The binder, an antibody Fv, covered a helical face and the neighbouring strand of an HxlR-family transcriptional regulator from Chitinophaga, a surface where charged side chains lay among hydrophobic ones. All structures and effects described here were computed, and none was confirmed by experiment.

Target sequence: MASIKKNSTNNINRETIKSRCPEAYAMDLIGTRWKLSVFYNLKNGPMRFTVLRDRIGNVTDRMLTLHLREMEQDGLVIRTVYPEVPARVEYQLTESAMELQPVWELLRAWGSRHRNRQEGVEVAP

Starting design: VH: QVQLVQSGAEVKKPGSSVKVSCKASGGTFDDSYIHWVRQAPGQGLEWIGRILIYTGKTNYNQKFKGRATITADKSTSTAYMELSSLRSEDTAVYYCAREEISEEYDEVYWGQGTLVTVSS VL: QIQLTQSPSSLSASVGDRVTITCSASSSVSYLYWYQQKPGKAPKAWIYYASNLASGVPSRFSGSGSGTDYTLTISSLQPEDFATYYCQQSGGTYVTFGGGTKVEIK

Structure prediction before any mutation:
Amino acid sequence: MASIKKNSTNNINRETIKSRCPEAYAMDLIGTRWKLSVFYNLKNGPMRFTVLRDRIGNVTDRMLTLHLREMEQDGLVIRTVYPEVPARVEYQLTESAMELQPVWELLRAWGSRHRNRQEGVEVAP
Amino acid sequence: QVQLVQSGAEVKKPGSSVKVSCKASGGTFDDSYIHWVRQAPGQGLEWIGRILIYTGKTNYNQKFKGRATITADKSTSTAYMELSSLRSEDTAVYYCAREEISEEYDEVYWGQGTLVTVSS
Amino acid sequence: QIQLTQSPSSLSASVGDRVTITCSASSSVSYLYWYQQKPGKAPKAWIYYASNLASGVPSRFSGSGSGTDYTLTISSLQPEDFATYYCQQSGGTYVTFGGGTKVEIK
């Protein structure tokens, strides 16, 4: 079966795009729904893993852990382990990740407008 | 029990390439980093790079960027490291190390090592 | 990239001695691990996150430190403790190892 080659081909295409196009690189780093949820909850300061999990909701410990470790590998979060028994693990955004806040505000604004156009109804406060 | 078994020793000529395999058993392969670390005779440990299995994303020590390629096959729970343009100073024992990812602490397990000898 | 400097590079000690090994980082690190390696063997995880002993590690071992300066201490050296010890940082994108400290019988 050639599933390895298909996966390897996808990785090669991703690497080529990242080297040529900064916006594609950015989308590869931040363009998932889970990363938006993590950003939304961490933008106001550090948060313990268990609290972050509960605030995001409808996510397994495994999935949240893997997303956070990917974000750490990508330089978007800092993971701090406090040597208590049991250990307390906290996450916070890096300075680089905090630079994305205006980008997310613009995306939110566009998303709200486009959804209203598609649905024909604005949800008022 | 987590176990890592590496491919056997290799003798290579300068300018060629080597591909070392690391087969994992136990635990959940997808929930891990696989690191590659080498140790030249009488020397310390040198990190080559890693792959996060779940995403396939890699990071490399800049010293090896362009020469090292780390891949994985989820269906066989096997990671690979290929090093090209070999030189005599690439003679070393090459280790894979599996960092099992968890909510609190990561467990780290090492393979037995693979001796790669580069000589003319 | 963060550089880790271990001191000393080697030491000779007697059974029962208190041994202290240092690891200094060129800038602040988030994670500091320690590994023990015996000749001809793969390294073993020894201390996680500066101070948490790996499973099976005797309580005579301890680790401490934060920021840039870390120590591994053996309170009363035993014959099975003669080995090379490596520190490792794993913050963010890159991993680095210290140069190692060889602990020998004297």

Numbering is sequential along each chain. Binder residues are marked VH or VL, and unmarked residues belong to the target. At the start, the VH loops lay over the helix from Asp61 to Asp74, while VL reached across to Arg79 and Val81 on the strand. Each round was built on, and compared with, the best design so far, called the baseline.

Round 1 tried VH I101D in CDR-H3, where the isoleucine rested against Arg69. The complex was predicted to be far looser than with the baseline, and the swap was dropped. No reliable pose emerged, but a short carboxylate probably could not replace the nonpolar contact, even beside an arginine.

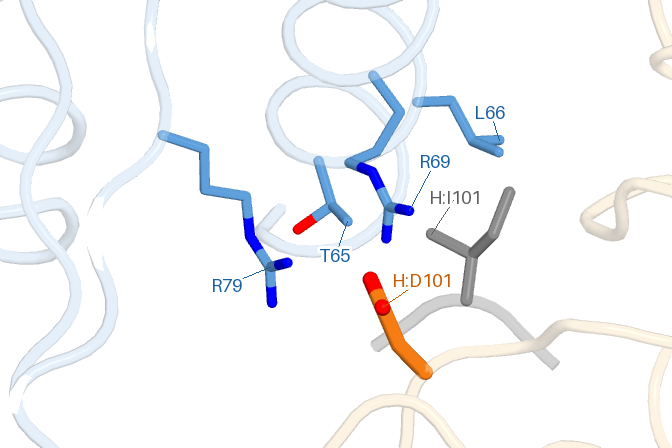
VH I101D laid onto the earlier pose near Thr65, Leu66, Arg69 and Arg79, with the old side chain gray, the new one orange and target residues blue. Dashes in these pictures mark polar contacts in a single prediction; the text goes by what most predictions agree on, which may be fewer bonds.

Round 2 tried VH S102Q, at a serine that only grazed Thr65 and Arg79. It made for an essentially unchanged binder in the prediction and was not kept. The glutamine merely brushed Thr65 and Arg69, suggesting that neither side chain contributed much.

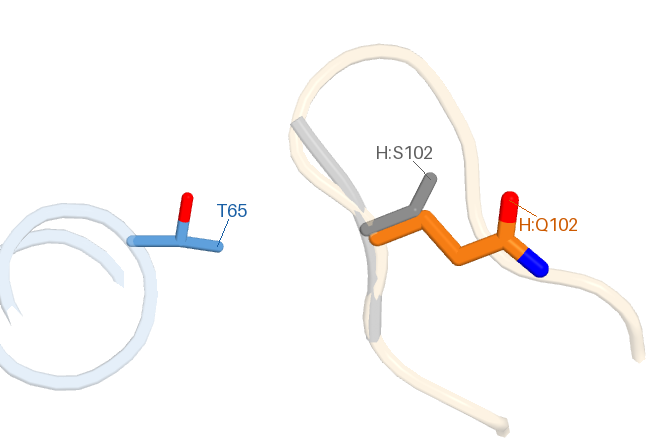
VH S102Q beside Thr65.

Round 3 returned to the isoleucine lying against Arg69, with VH I101Y. The computed effect on binding was strongly unfavorable, so isoleucine stayed. Again the binder could not be placed with confidence. Together with round 1, this suggested a site suited to a medium-sized aliphatic side chain.

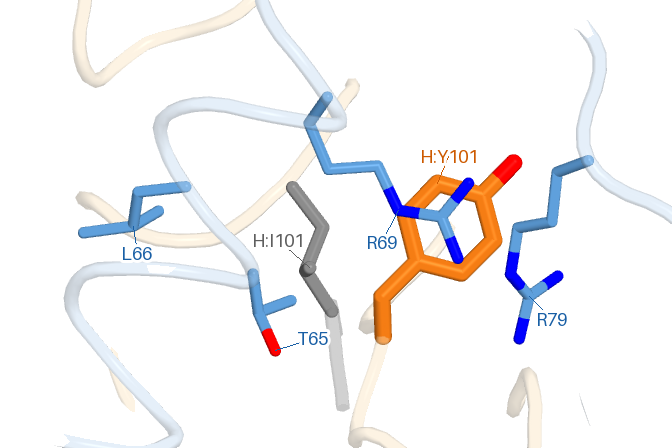
VH I101Y among Thr65, Leu66, Arg69 and Arg79.

Round 4 made VL Y49V in CDR-L2, where the tyrosine hydrogen-bonded to Arg79 and leaned on Val81. The modelled complex was tighter, and this became the baseline. Valine touched both Val81 and Pro83. Its compact fit to that nonpolar patch apparently outweighed losing the Arg79 bond, a bond from VL Tyr31 to Glu72, and contact between VH Asp31 and Leu66.

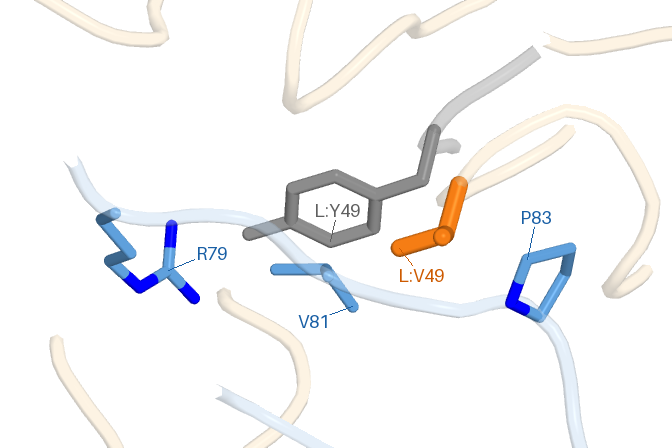
VL Y49V with Arg79, Val81 and Pro83.

Round 5 tried VH E99D, at a CDR-H3 glutamate salt-bridged to Arg69. The swap made for a far worse predicted binder and was discarded. There was no dependable pose to inspect, but aspartate keeps the charge and is one methylene shorter, so reach was the likely problem.

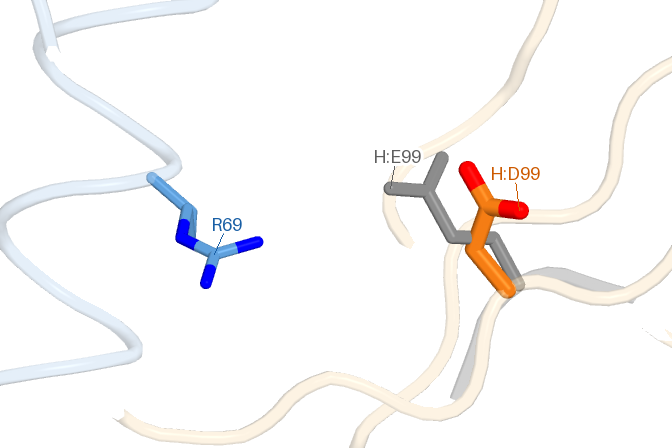
VH E99D next to Arg69.

Round 6 tried VL S30T in CDR-L1, where the serine bonded to the Arg79 backbone and touched Thr80. The expected effect on binding was neutral, and the baseline stood. Threonine kept both contacts, as its shared hydroxyl would suggest, and an added contact between VH Glu103 and Asp61 made no evident difference.

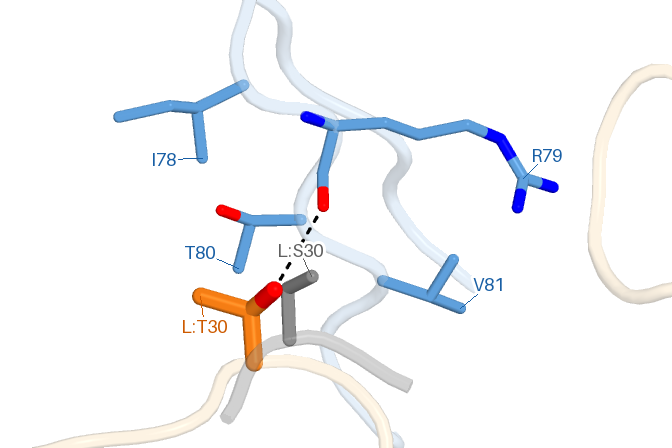
VL S30T along Ile78, Arg79, Thr80 and Val81.

Round 7 made VL Y31L, at a tyrosine that sat against Val81. The predicted complex was about as tight as before, so the swap was left out. Leucine also met Val81, which implied that this contact did not require a ring.

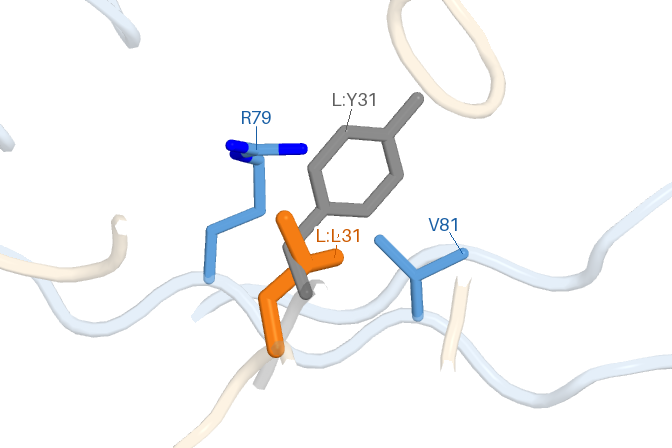
VL Y31L near Arg79 and Val81.

Round 8 tried VH T58I in CDR-H2, where the threonine skimmed Gln73. It made for much the same binder in the model and was not adopted. Isoleucine stayed at the margin, near Asn11 and Gln73. Changes elsewhere may have cancelled out: the VH Ser102 backbone gained a bond to Arg69, while VH Glu99 lost its bridge to Arg69 and VL Thr93 its bond to Gln73.

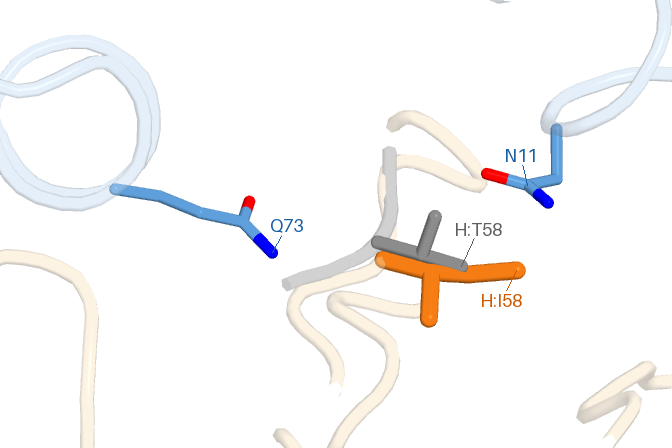
VH T58I with Asn11 and Gln73.

Round 9 combined VH Y33F, VL Y31V and VL T93P. In CDR-H1, VH Tyr33 had bonded to the Arg69 backbone, while VL Tyr31 had touched Val81 and VL Thr93, in CDR-L3, had bonded to the Gln73 backbone. The predicted effect was favorable, and all three entered the baseline. VH Phe33 lay against Arg69 and Gln73, VL Val31 kept the Val81 contact, and VL Pro93 sat lightly by Glu72, Gln73 and Gly75. VH Ile101 lost contact with Arg69, as did VH Tyr105 with Ala87. Nonpolar packing may have repaid the lost hydrogen bonds, but no single swap could be credited.

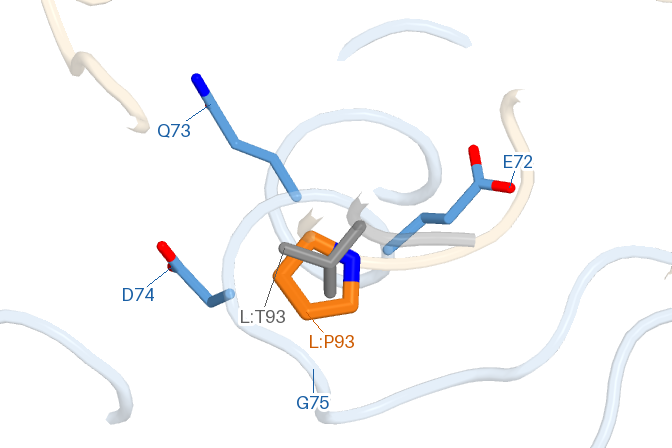
VL T93P beside Glu72, Gln73, Asp74 and Gly75.

Round 10 repeated VL S30T, with the serine now bonded to the Arg79 backbone and also, through its own backbone, to that of Val81. The complex was predicted to be tighter, and the swap was carried forward. Threonine retained both bonds and nestled against Ile78 and Thr80. VH Glu99 and VL Val31 gained contacts with Arg79 and the VL Gly91 backbone bonded to Glu72, though VH Asn59 lost a bond to the Gln73 backbone. Given round 6, the extra methyl group probably helped only once the intervening swaps had adjusted the loop's seat on the strand.

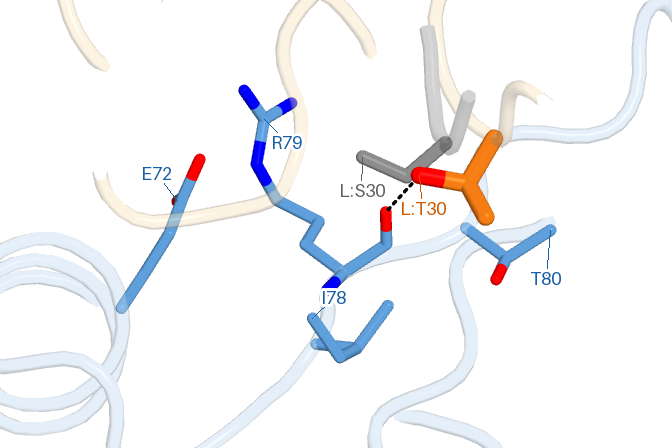
VL S30T with Glu72, Ile78, Arg79 and Thr80.

Round 11 combined VL T30Y, VL S90Y and VL G91Y. The threonine held the strand as just described, the serine hardly reached Arg79, and the glycine's backbone bonded to Glu72 and to the Arg79 backbone. The set made for a far worse predicted binder and was rejected. VL Tyr30 still touched Ile78 and Thr80 but lost the hydrogen bonds, and the other two tyrosines found no stable partner. The added bulk plausibly pushed VL off the strand, although the blame could not be divided.

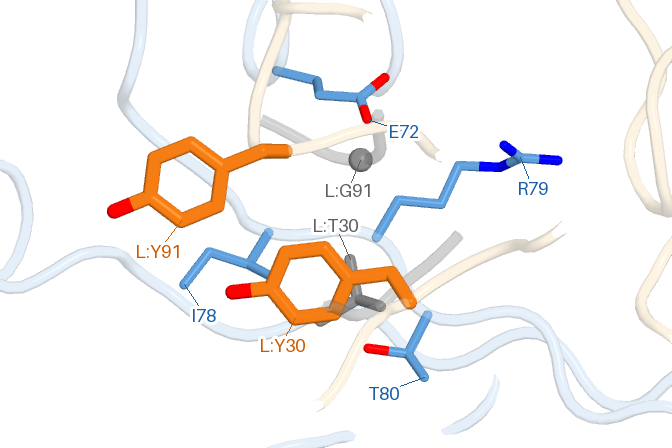
VL T30Y and VL G91Y near Glu72, Ile78, Arg79 and Thr80.

Round 12 tried VL P93Y, at a proline that by then rested on Gly75. The computed effect was about neutral, and proline remained. Tyrosine reached Asp74 as well as Gly75, so the position seemed to have room for a ring without rewarding it.

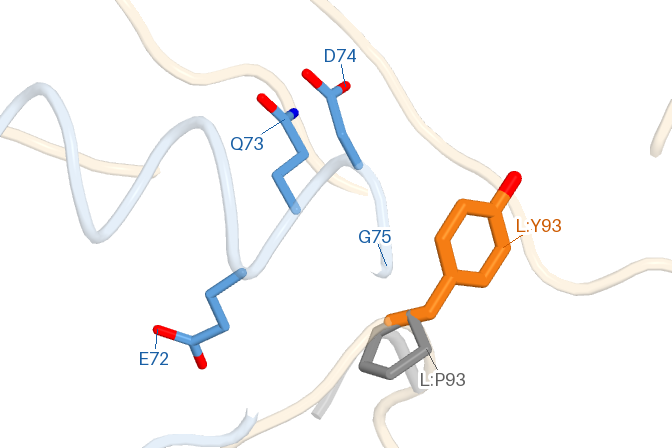
VL P93Y beside Glu72, Gln73, Asp74 and Gly75.

Round 13 made VL G92K, at a glycine in faint contact with Glu72 and Ile78. The modelled complex was looser, and the baseline held. Lysine only brushed Ile78, while VH Glu99 and VL Val31 lost their hold on Arg79 and VL Thr30 lost its backbone bond with Val81. A side chain here may have disturbed the fit along the strand.

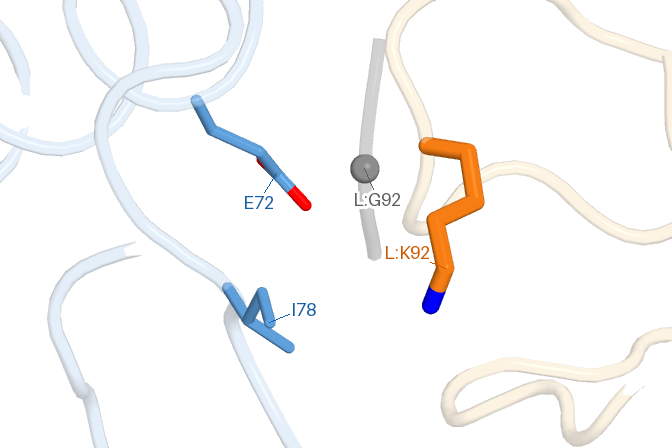
VL G92K with Glu72 and Ile78.

Round 14 tried VL G92Y at the same glycine near Glu72 and Ile78. It made for a worse binder in the prediction and was set aside. Tyrosine formed no lasting contact, the bridge from VH Glu99 to Arg79 disappeared again, and VL Thr30 left Ile78. Similar losses from two unlike side chains pointed to a need for glycine's small size or backbone freedom.

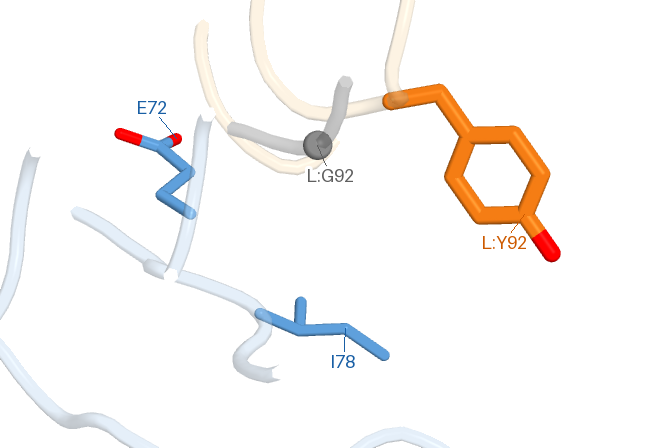
VL G92Y with Glu72 and Ile78.

Round 15 made VH K57Y in CDR-H2. Although close to the like-charged Lys35, this lysine formed salt bridges with Asp28, Glu70 and Asp74 and bonded to the Asp28 backbone. The expected effect was unfavorable, so lysine was retained. Tyrosine lay against Arg14 and Glu70 and kept a backbone bond to Gln73, and VH Thr58 gained bonds to Asn11. These apparently could not make up for removing the positive charge from the acidic cluster.

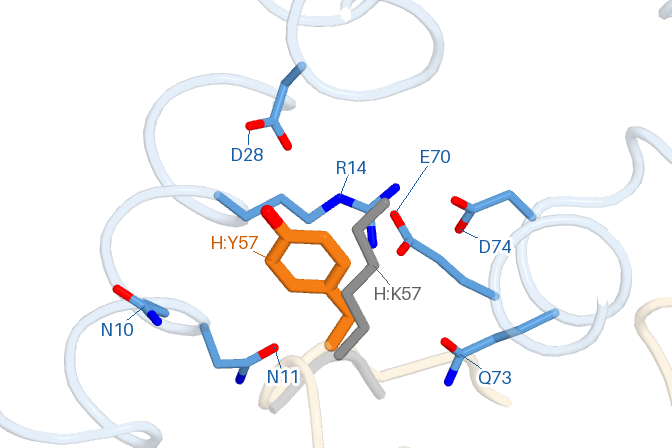
VH K57Y among Asn11, Arg14, Asp28, Glu70, Gln73 and Asp74.

Round 16 combined VH F33H, VH L52S and VL G92K. The phenylalanine had covered Arg69 and Gln73, the CDR-H2 leucine had pressed on Glu70, and the glycine had grazed Glu72 and Ile78. The complex was predicted to be far looser, and none of the swaps was kept. VH His33 and VH Ser52 scarcely reached Gln73, VL Lys92 just met Glu72, and VH Tyr54 came away from Met63. VL G92K had already been unfavorable alone, and the loss of nonpolar packing in VH probably added to the cost.

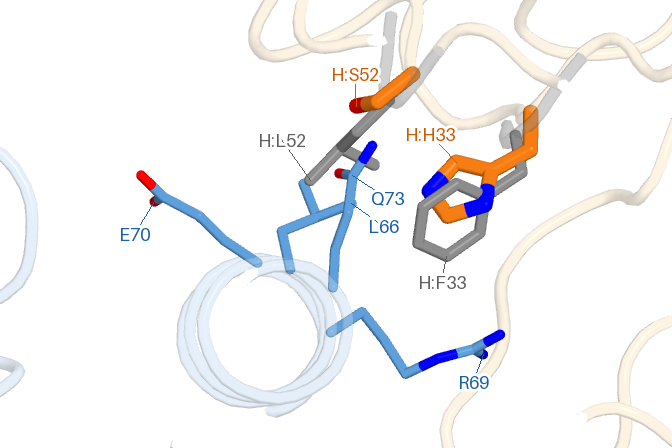
VH L52S and VH F33H near Leu66, Arg69, Glu70 and Gln73.

The best design overall was the baseline from round 10, carrying VH Y33F with VL S30T, Y31V, Y49V and T93P. It was predicted to bind far better than the start, with a confidently modelled interface.

Final design: VH: QVQLVQSGAEVKKPGSSVKVSCKASGGTFDDSFIHWVRQAPGQGLEWIGRILIYTGKTNYNQKFKGRATITADKSTSTAYMELSSLRSEDTAVYYCAREEISEEYDEVYWGQGTLVTVSS VL: QIQLTQSPSSLSASVGDRVTITCSASSSVTVLYWYQQKPGKAPKAWIYVASNLASGVPSRFSGSGSGTDYTLTISSLQPEDFATYYCQQSGGPYVTFGGGTKVEIK

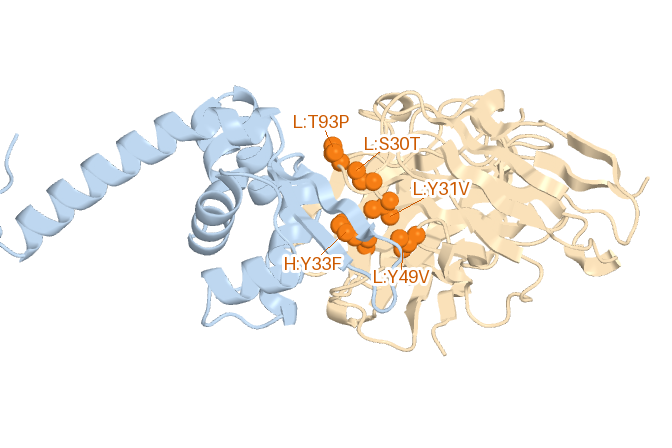
The whole final complex, with the target pale blue, the binder pale orange and the side chains that differ from the start as orange spheres.

On the helix, the predictions favored surrounding Arg69 with both charge and nonpolar packing: a full-length glutamate at VH 99, an isoleucine at VH 101, and the untested VH Asp106. They also favored a lysine at VH 57 for the cluster of Asp28, Glu70 and Asp74. Hydrophobic residues at VH 33 and VH 52 looked useful, though only from combined swaps. On the strand from Ile78 to Val81 and the adjoining Pro83, they favored compact side chains, namely valine at VL 49 and, in the later setting, threonine at VL 30, with glycine at VL 92 and probably VL 91 allowing a close backbone approach. VH 58, VH 102, VL 31 and VL 93 tolerated the single swaps tried. The changes to avoid were shortening VH Glu99, putting an acid or a ring at VH 101, removing the charge at VH 57, and crowding the CDR-L3 glycines' positions with large side chains.